Researcher: The target is the putative HTH-type transcriptional regulator YybR, from Actinomycetes: MTRSRALDPNVCGVTAAIAVIDGKWKTALLWLLESGPRRPGELRRLLPGLTEKVLTQALREMETDGLVHREVHDVLPLKTEYSLTGFGRELSEALAPVSDWGHRRLERLTTAPEGRPAS

The starting design is a 67-residue minibinder: NDFNSLAGYSRPDAIFIAIATAYNYRWFKLRQRRKEGLDSDPEKIMEVVEESQRLLDKLLEEVRRAQ

Modelled complex:
């Protein structure tokens, strides 16, 4: 319940962005939906170990955060699809340059273990 | 204490850093999988998810021990 002010998503935009993808599955779900609408069964098939209950909860949270859109096709059998909203796609695009920079940082730490140039 | 370890940060700041590190890694590796044409291969996708989750778990354990 109580959260550090430094990590309050209502105060820090970076913290707010991290909060909406927090958890084991949300970054993978965001990534899978970049390629187009997907049904829950397809998402579970691509993410073994993701249960229906956990997927439903994660997607509900992502819908609440404005990242995904849920469409229910009222035909038999009932079919539900998820897709990125415009806002969700904006987040996906914003993550790429930060991720690229961060990865180059990690490569420097693992492939060139020399200490910092400054002492 | 200092900026060179998570022990030098308040617990909430250290947790944020751990989460950001692991998710940055996961996101980058997933995009690599797509560039390699492996974005429909569940085993290759889950390799990234599990690897980055272990990284997060390790970093969070370090935060708990340092605090």
């Amino acid at each position: 319940m109580t959260r550090s002010r430094a990590l309050d998503p209502n105060v820090c935009g970076v913290t707010a962005a991290i909060a909406v993808i927090d958890g084991k599955w949300k970054t993978a779900l965001l990534w899978l939906l970049e390629s187009g609408p997907r049904r829950p069964g397809e998402l579970r098939r691509l993410l073994p170990g993701l249960t229906e209950k956990v997927l439903t909860q994660a997607l509900r949270e992502m819908e609440t955060d404005g990242l995904v859109h849920r469409e229910v096709h009222d035909v038999l059998p009932l079919k539900t699809e998820y897709s990125l909203t415009g806002f969700g796609r904006e987040l996906s695009e914003a993550l790429a340059p930060v991720s690229d920079w961060g990865h180059r940082r990690l490569e420097r730490l693992t492939t060139a273990p020399e200490g910092r140039p400054a002492s | 204490n200092d900026f060179n370890s998570l022990a030098g940060y308040s617990r909430p700041d250290a947790i944020f850093i751990a989460i950001a590190t692991a998710y940055n890694y996961r996101w980058f590796k997933l995009r690599q999988r797509r560039k390699e044409g492996l974005d429909s291969d569940p085993e290759k996708i889950m390799e990234v998810v599990e690897e980055s989750q272990r990284l997060l778990d390790k970093l969070l354990e370090e935060v708990r021990r340092a605090q």

Where does it sit?

Modeller: Binder helix 1 runs from target V14 and I18, past the D22–K24 loop, to W31 and the helix carrying S99. Helix 2 covers target K24 and L46–P48. All structures and binding effects here are predictions from modelled interfaces, not measurements.

Researcher: Take each step against the best design so far. What does F28->Y do?

Modeller: Predicted binding is improved, and Y28 is carried forward. This helix 1 ring still lies against target S99 and H103, but loses its D100 contact and backbone hydrogen bond to S99. The contacts don't explain the gain.

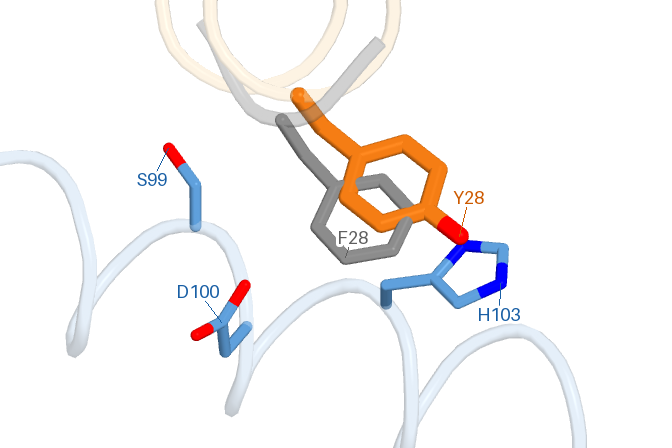
F28->Y beside target S99, D100 and H103, with the old side chain gray, the new one orange and target residues blue. Each close-up shows one of several predicted models, with close polar atoms joined by dashes; the description keeps to bonds found in a majority of the models.

Researcher: And D13->T?

Modeller: It is predicted to be neutral and isn't kept. Either side chain, early in helix 1, only grazes target L7.

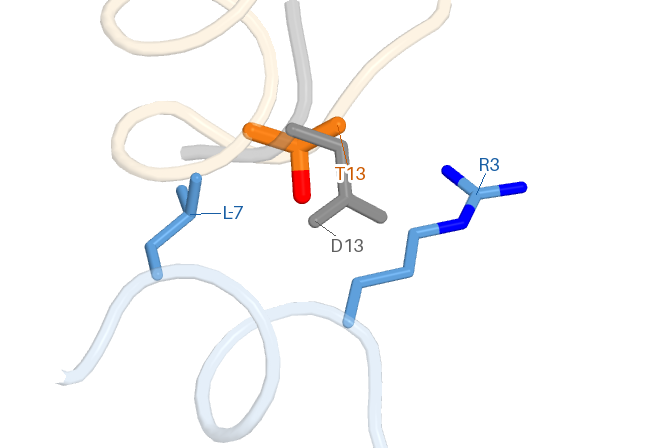
D13->T near target R3 and L7.

Researcher: What about I45->L?

Modeller: It ranks far worse. I45, on helix 2, nestles against target W31 and L46, and the variant cannot be placed reliably. Leucine is the same size but branches differently, so shape probably matters here.

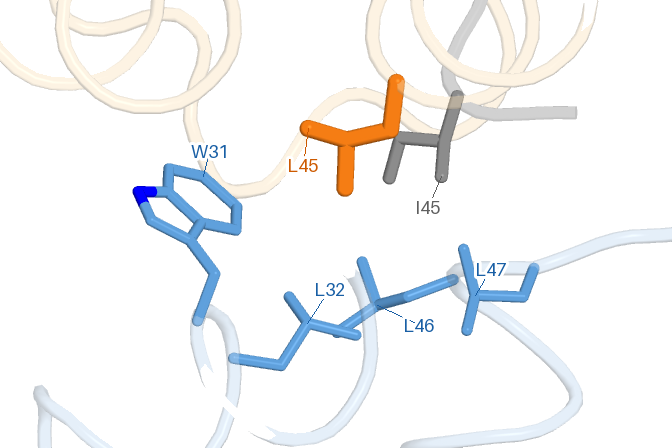
I45->L with target W31, L32, L46 and L47.

Researcher: L30->G?

Modeller: Predicted binding is greatly reduced, with no dependable pose. Binder L30, in helix 1, rests against target A28 and W31, and its backbone hydrogen-bonds to W31. Glycine removes the hydrophobic side chain and may also loosen the helix.

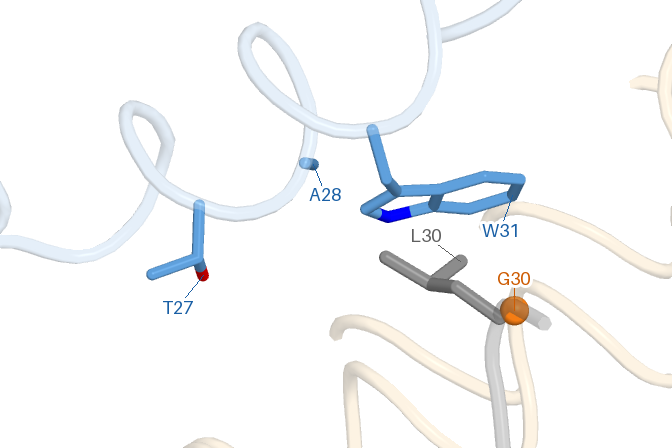
L30->G beside target T27, A28 and W31.

Researcher: How does F3->L/R11->K/L30->K fare?

Modeller: It ranks far worse, and its placement is uncertain. Binder F3, in a loop, has no consistent partner, and R11 only brushes target M1. Putting a charge at binder L30's hydrophobic contact is the likeliest cause, though this step doesn't isolate it.

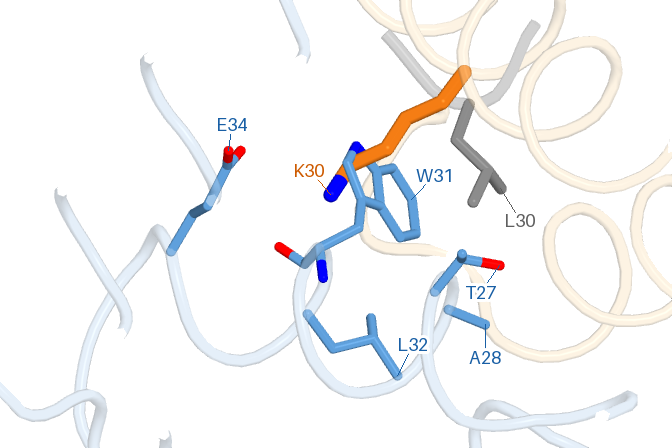
L30->K laid onto the earlier pose, near target A28 and W31.

Researcher: What happens with R34->G?

Modeller: Predicted binding is reduced. From helix 1, R34 lies against target W31, hydrogen-bonds to its backbone and forms a salt bridge with target E34. Glycine retains only a faint touch on W31.

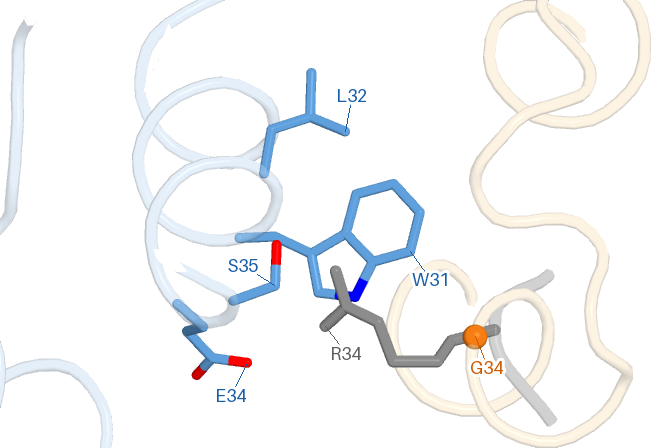
R34->G beside target W31 and E34.

Researcher: And F16->W/L30->Y/M46->R?

Modeller: The set is predicted to be strongly deleterious and yields no trustworthy pose. Besides binder L30, it alters F16, which covers target L7, V14, T15 and I18, and M46, which meets target W25, L47 and P48. Larger rings and a charge may fit these mostly nonpolar patches poorly, but their effects can't be separated.

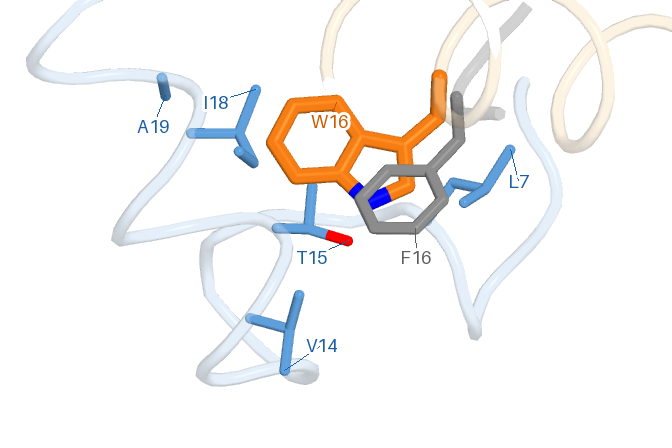
F16->W laid onto the earlier pose, among target L7, V14, T15 and I18.

Researcher: What about R31->A?

Modeller: It ranks worse. Helix 1 loses a salt bridge to target E34 and packing against A96, while alanine just skims target W31. Elsewhere, binder F16 loses target L7 and binder Y23 loses target D22, suggesting a wider shift.

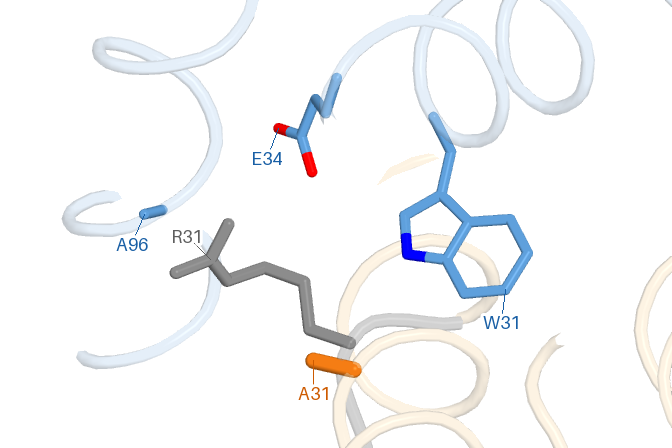
R31->A with target W31, E34 and A96.

Researcher: D2->F/N24->Y/L30->I?

Modeller: Predicted binding is sharply reduced, and the pose is unresolved. Binder D2 is a loop residue without a lasting contact, while N24 hydrogen-bonds to target S99. Tyrosine could crowd that spot, or isoleucine could fit poorly against target W31; neither is tested alone.

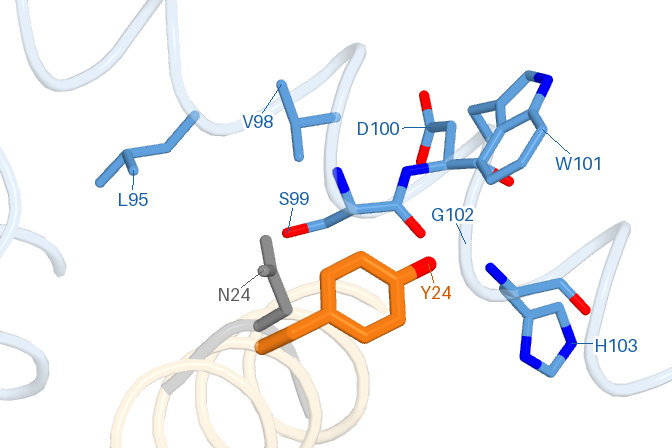
N24->Y laid onto the earlier pose, near target L95, V98 and S99.

Researcher: How about R34->A?

Modeller: It ranks far worse, without a reliable pose. Alanine suits helices but cannot reach as arginine does toward target W31 and E34. That suggests glycine's cost here is not just flexibility.

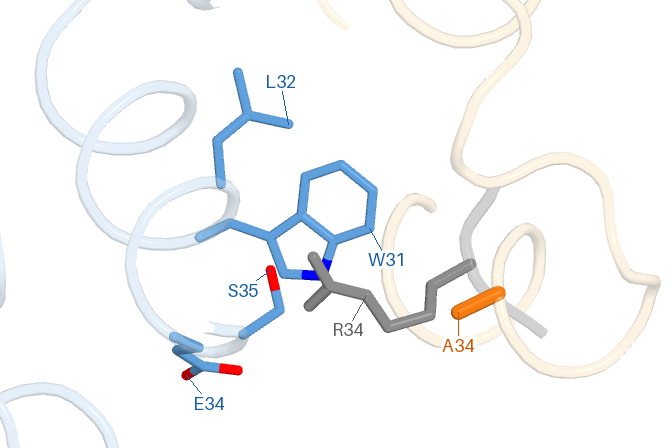
R34->A near target W31 and E34.

Researcher: And I19->Y/R34->M/Q53->E?

Modeller: Together they are predicted to be strongly deleterious, leaving the placement in doubt. Binder I19 has only marginal contact with target I18 and D22. Methionine cannot form R34's salt bridge, a plausible cause, but the tyrosine or the change to Q53, which leans on target K24, could contribute.

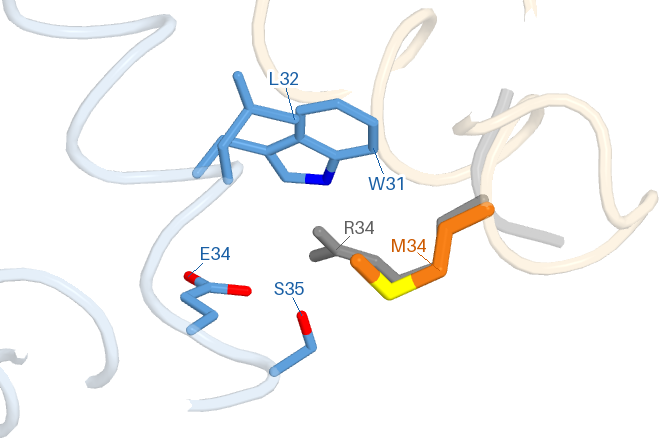
R34->M with target W31, L32, E34 and S35.

Researcher: What does R34->Y do?

Modeller: Predicted binding is greatly reduced, and no convincing pose emerges. An aromatic ring apparently cannot replace arginine's combination of packing on target W31 and charge pairing with E34.

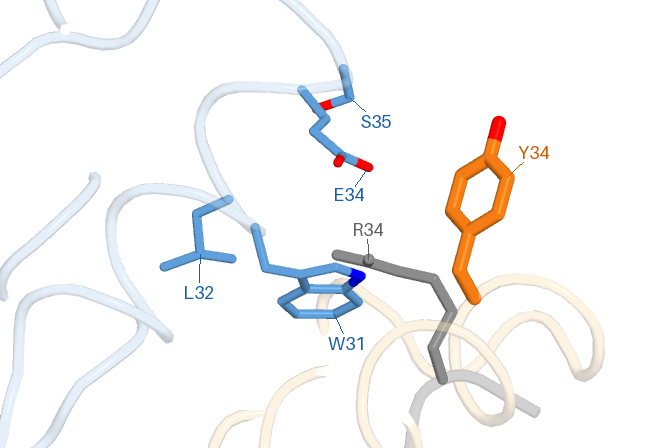
R34->Y beside target W31 and E34.

Researcher: N24->L?

Modeller: It ranks better, so L24 joins Y28. This helix 1 position trades hydrogen bonds with target S99 for packing against V98. Burying a nonpolar side chain may be worth more here than bonds that water could also supply.

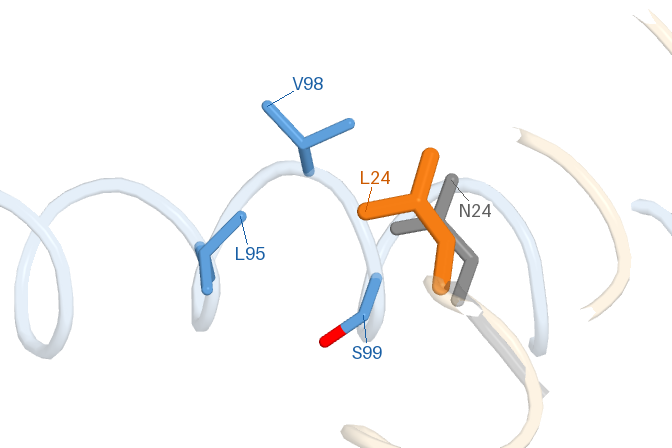
N24->L with target L95, V98 and S99.

Researcher: What about I19->K?

Modeller: The mutation is predicted to be beneficial and is kept. Where isoleucine hardly reaches target D22, lysine lies against it and forms a salt bridge, the likely source of the gain. Binder D13 also picks up packing and a hydrogen bond with target S4, and binder L24 reaches target I18.

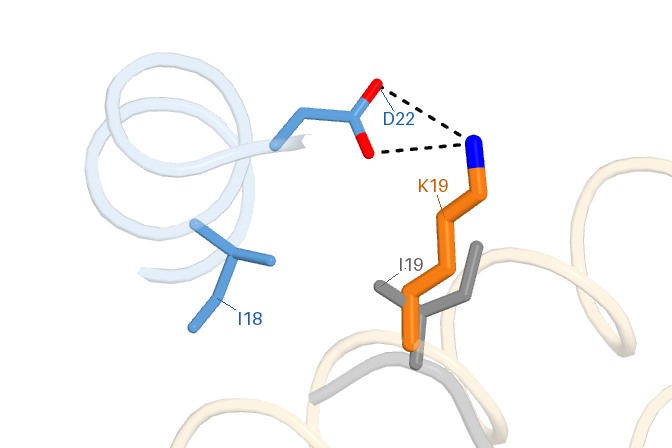
I19->K beside target I18 and D22.

Researcher: And W27->F?

Modeller: Predicted binding is essentially unchanged, so W27 stays. Both rings project from helix 1 toward target L30, W31, S92 and L95. Phenylalanine gives up target T27 and E34 but adds A96, while binder Y23 takes up T27. The pocket seems to accept either aromatic.

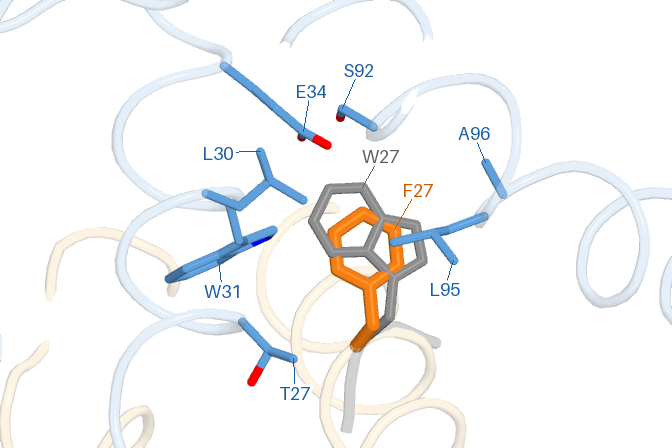
W27->F among target L30, W31, S92 and L95.

Researcher: What does L30->G do in this background?

Modeller: It again ranks far worse. Glycine scarcely meets target W31, losing leucine's packing there and on A28, along with the backbone hydrogen bond. Binder D39 also loses its packing on target W31, and binder D13 on target S4.

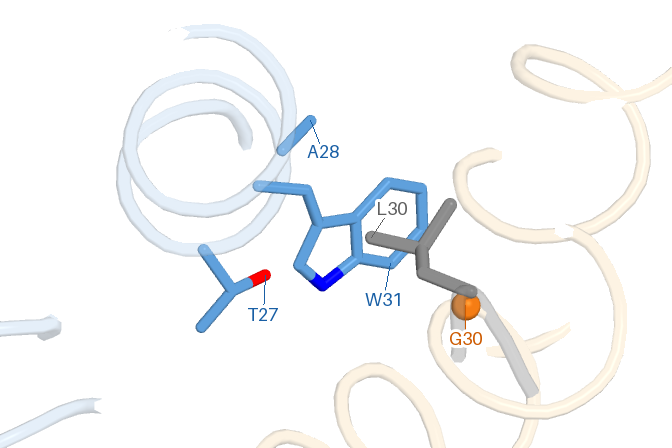
L30->G with target T27, A28 and W31.

Researcher: S10->G/R11->L/R34->V?

Modeller: Predicted binding is greatly reduced, with no credible pose. Binder S10 and R11, around the start of helix 1, only brush the target's N-terminus. Losing R34 is the probable cause, given the single mutations there.

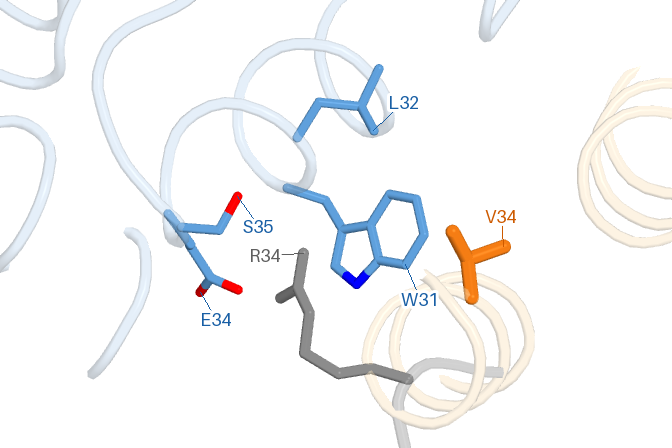
R34->V laid onto the earlier pose, near target W31 and E34.

Researcher: And D13->T/R33->L/E50->D?

Modeller: It ranks better, and all three are kept. T13 gives up aspartate's contacts with target R3 and S4 and only grazes L7. L33, in helix 1, lightly touches target W31, where arginine had no stable contact. D50 preserves helix 2's salt bridge to target K24, and binder L24 loses target I18. These contacts don't explain the gain, and no single mutation can be credited.

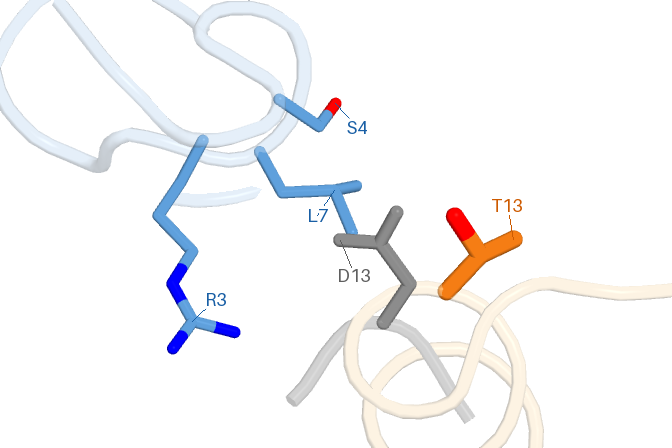
D13->T near target R3, S4 and L7.

Researcher: Which design is best overall?

Modeller: The one carrying D13->T/I19->K/N24->L/F28->Y/R33->L/E50->D, which ranks far better than the start and has a confidently predicted interface: NDFNSLAGYSRPTAIFIAKATAYLYRWYKLRQLRKEGLDSDPEKIMEVVDESQRLLDKLLEEVRRAQ

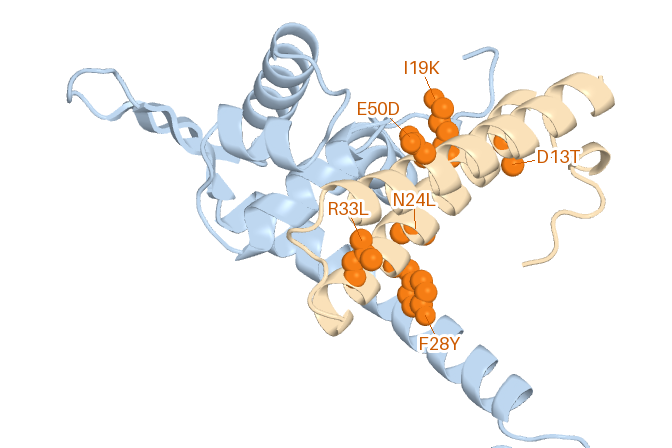
The final complex, with the target pale blue, the binder pale orange and side chains that differ from the start as orange spheres.

Researcher: So what does this target want from a binder?

Modeller: The predictions favor surrounding target W31 with binder leucine at 30, isoleucine at 45 and arginine at 34, which also pairs with target E34. They favor lysine at 19 opposite target D22, leucine at 24, and tyrosine at 28, which hydrogen-bonds to target H103 in the final model. Arginine at 31, finally paired with target D100, is preferred to alanine, while 27 takes tryptophan or phenylalanine.

The best design also keeps hydrophobic F16 and M46, Y23 against the target's D22–G23 loop, and an acid at 50 facing target K24, though none is varied alone. Avoid shortening binder L30 or R31, replacing R34, or assuming that a conservative swap at I45 is harmless.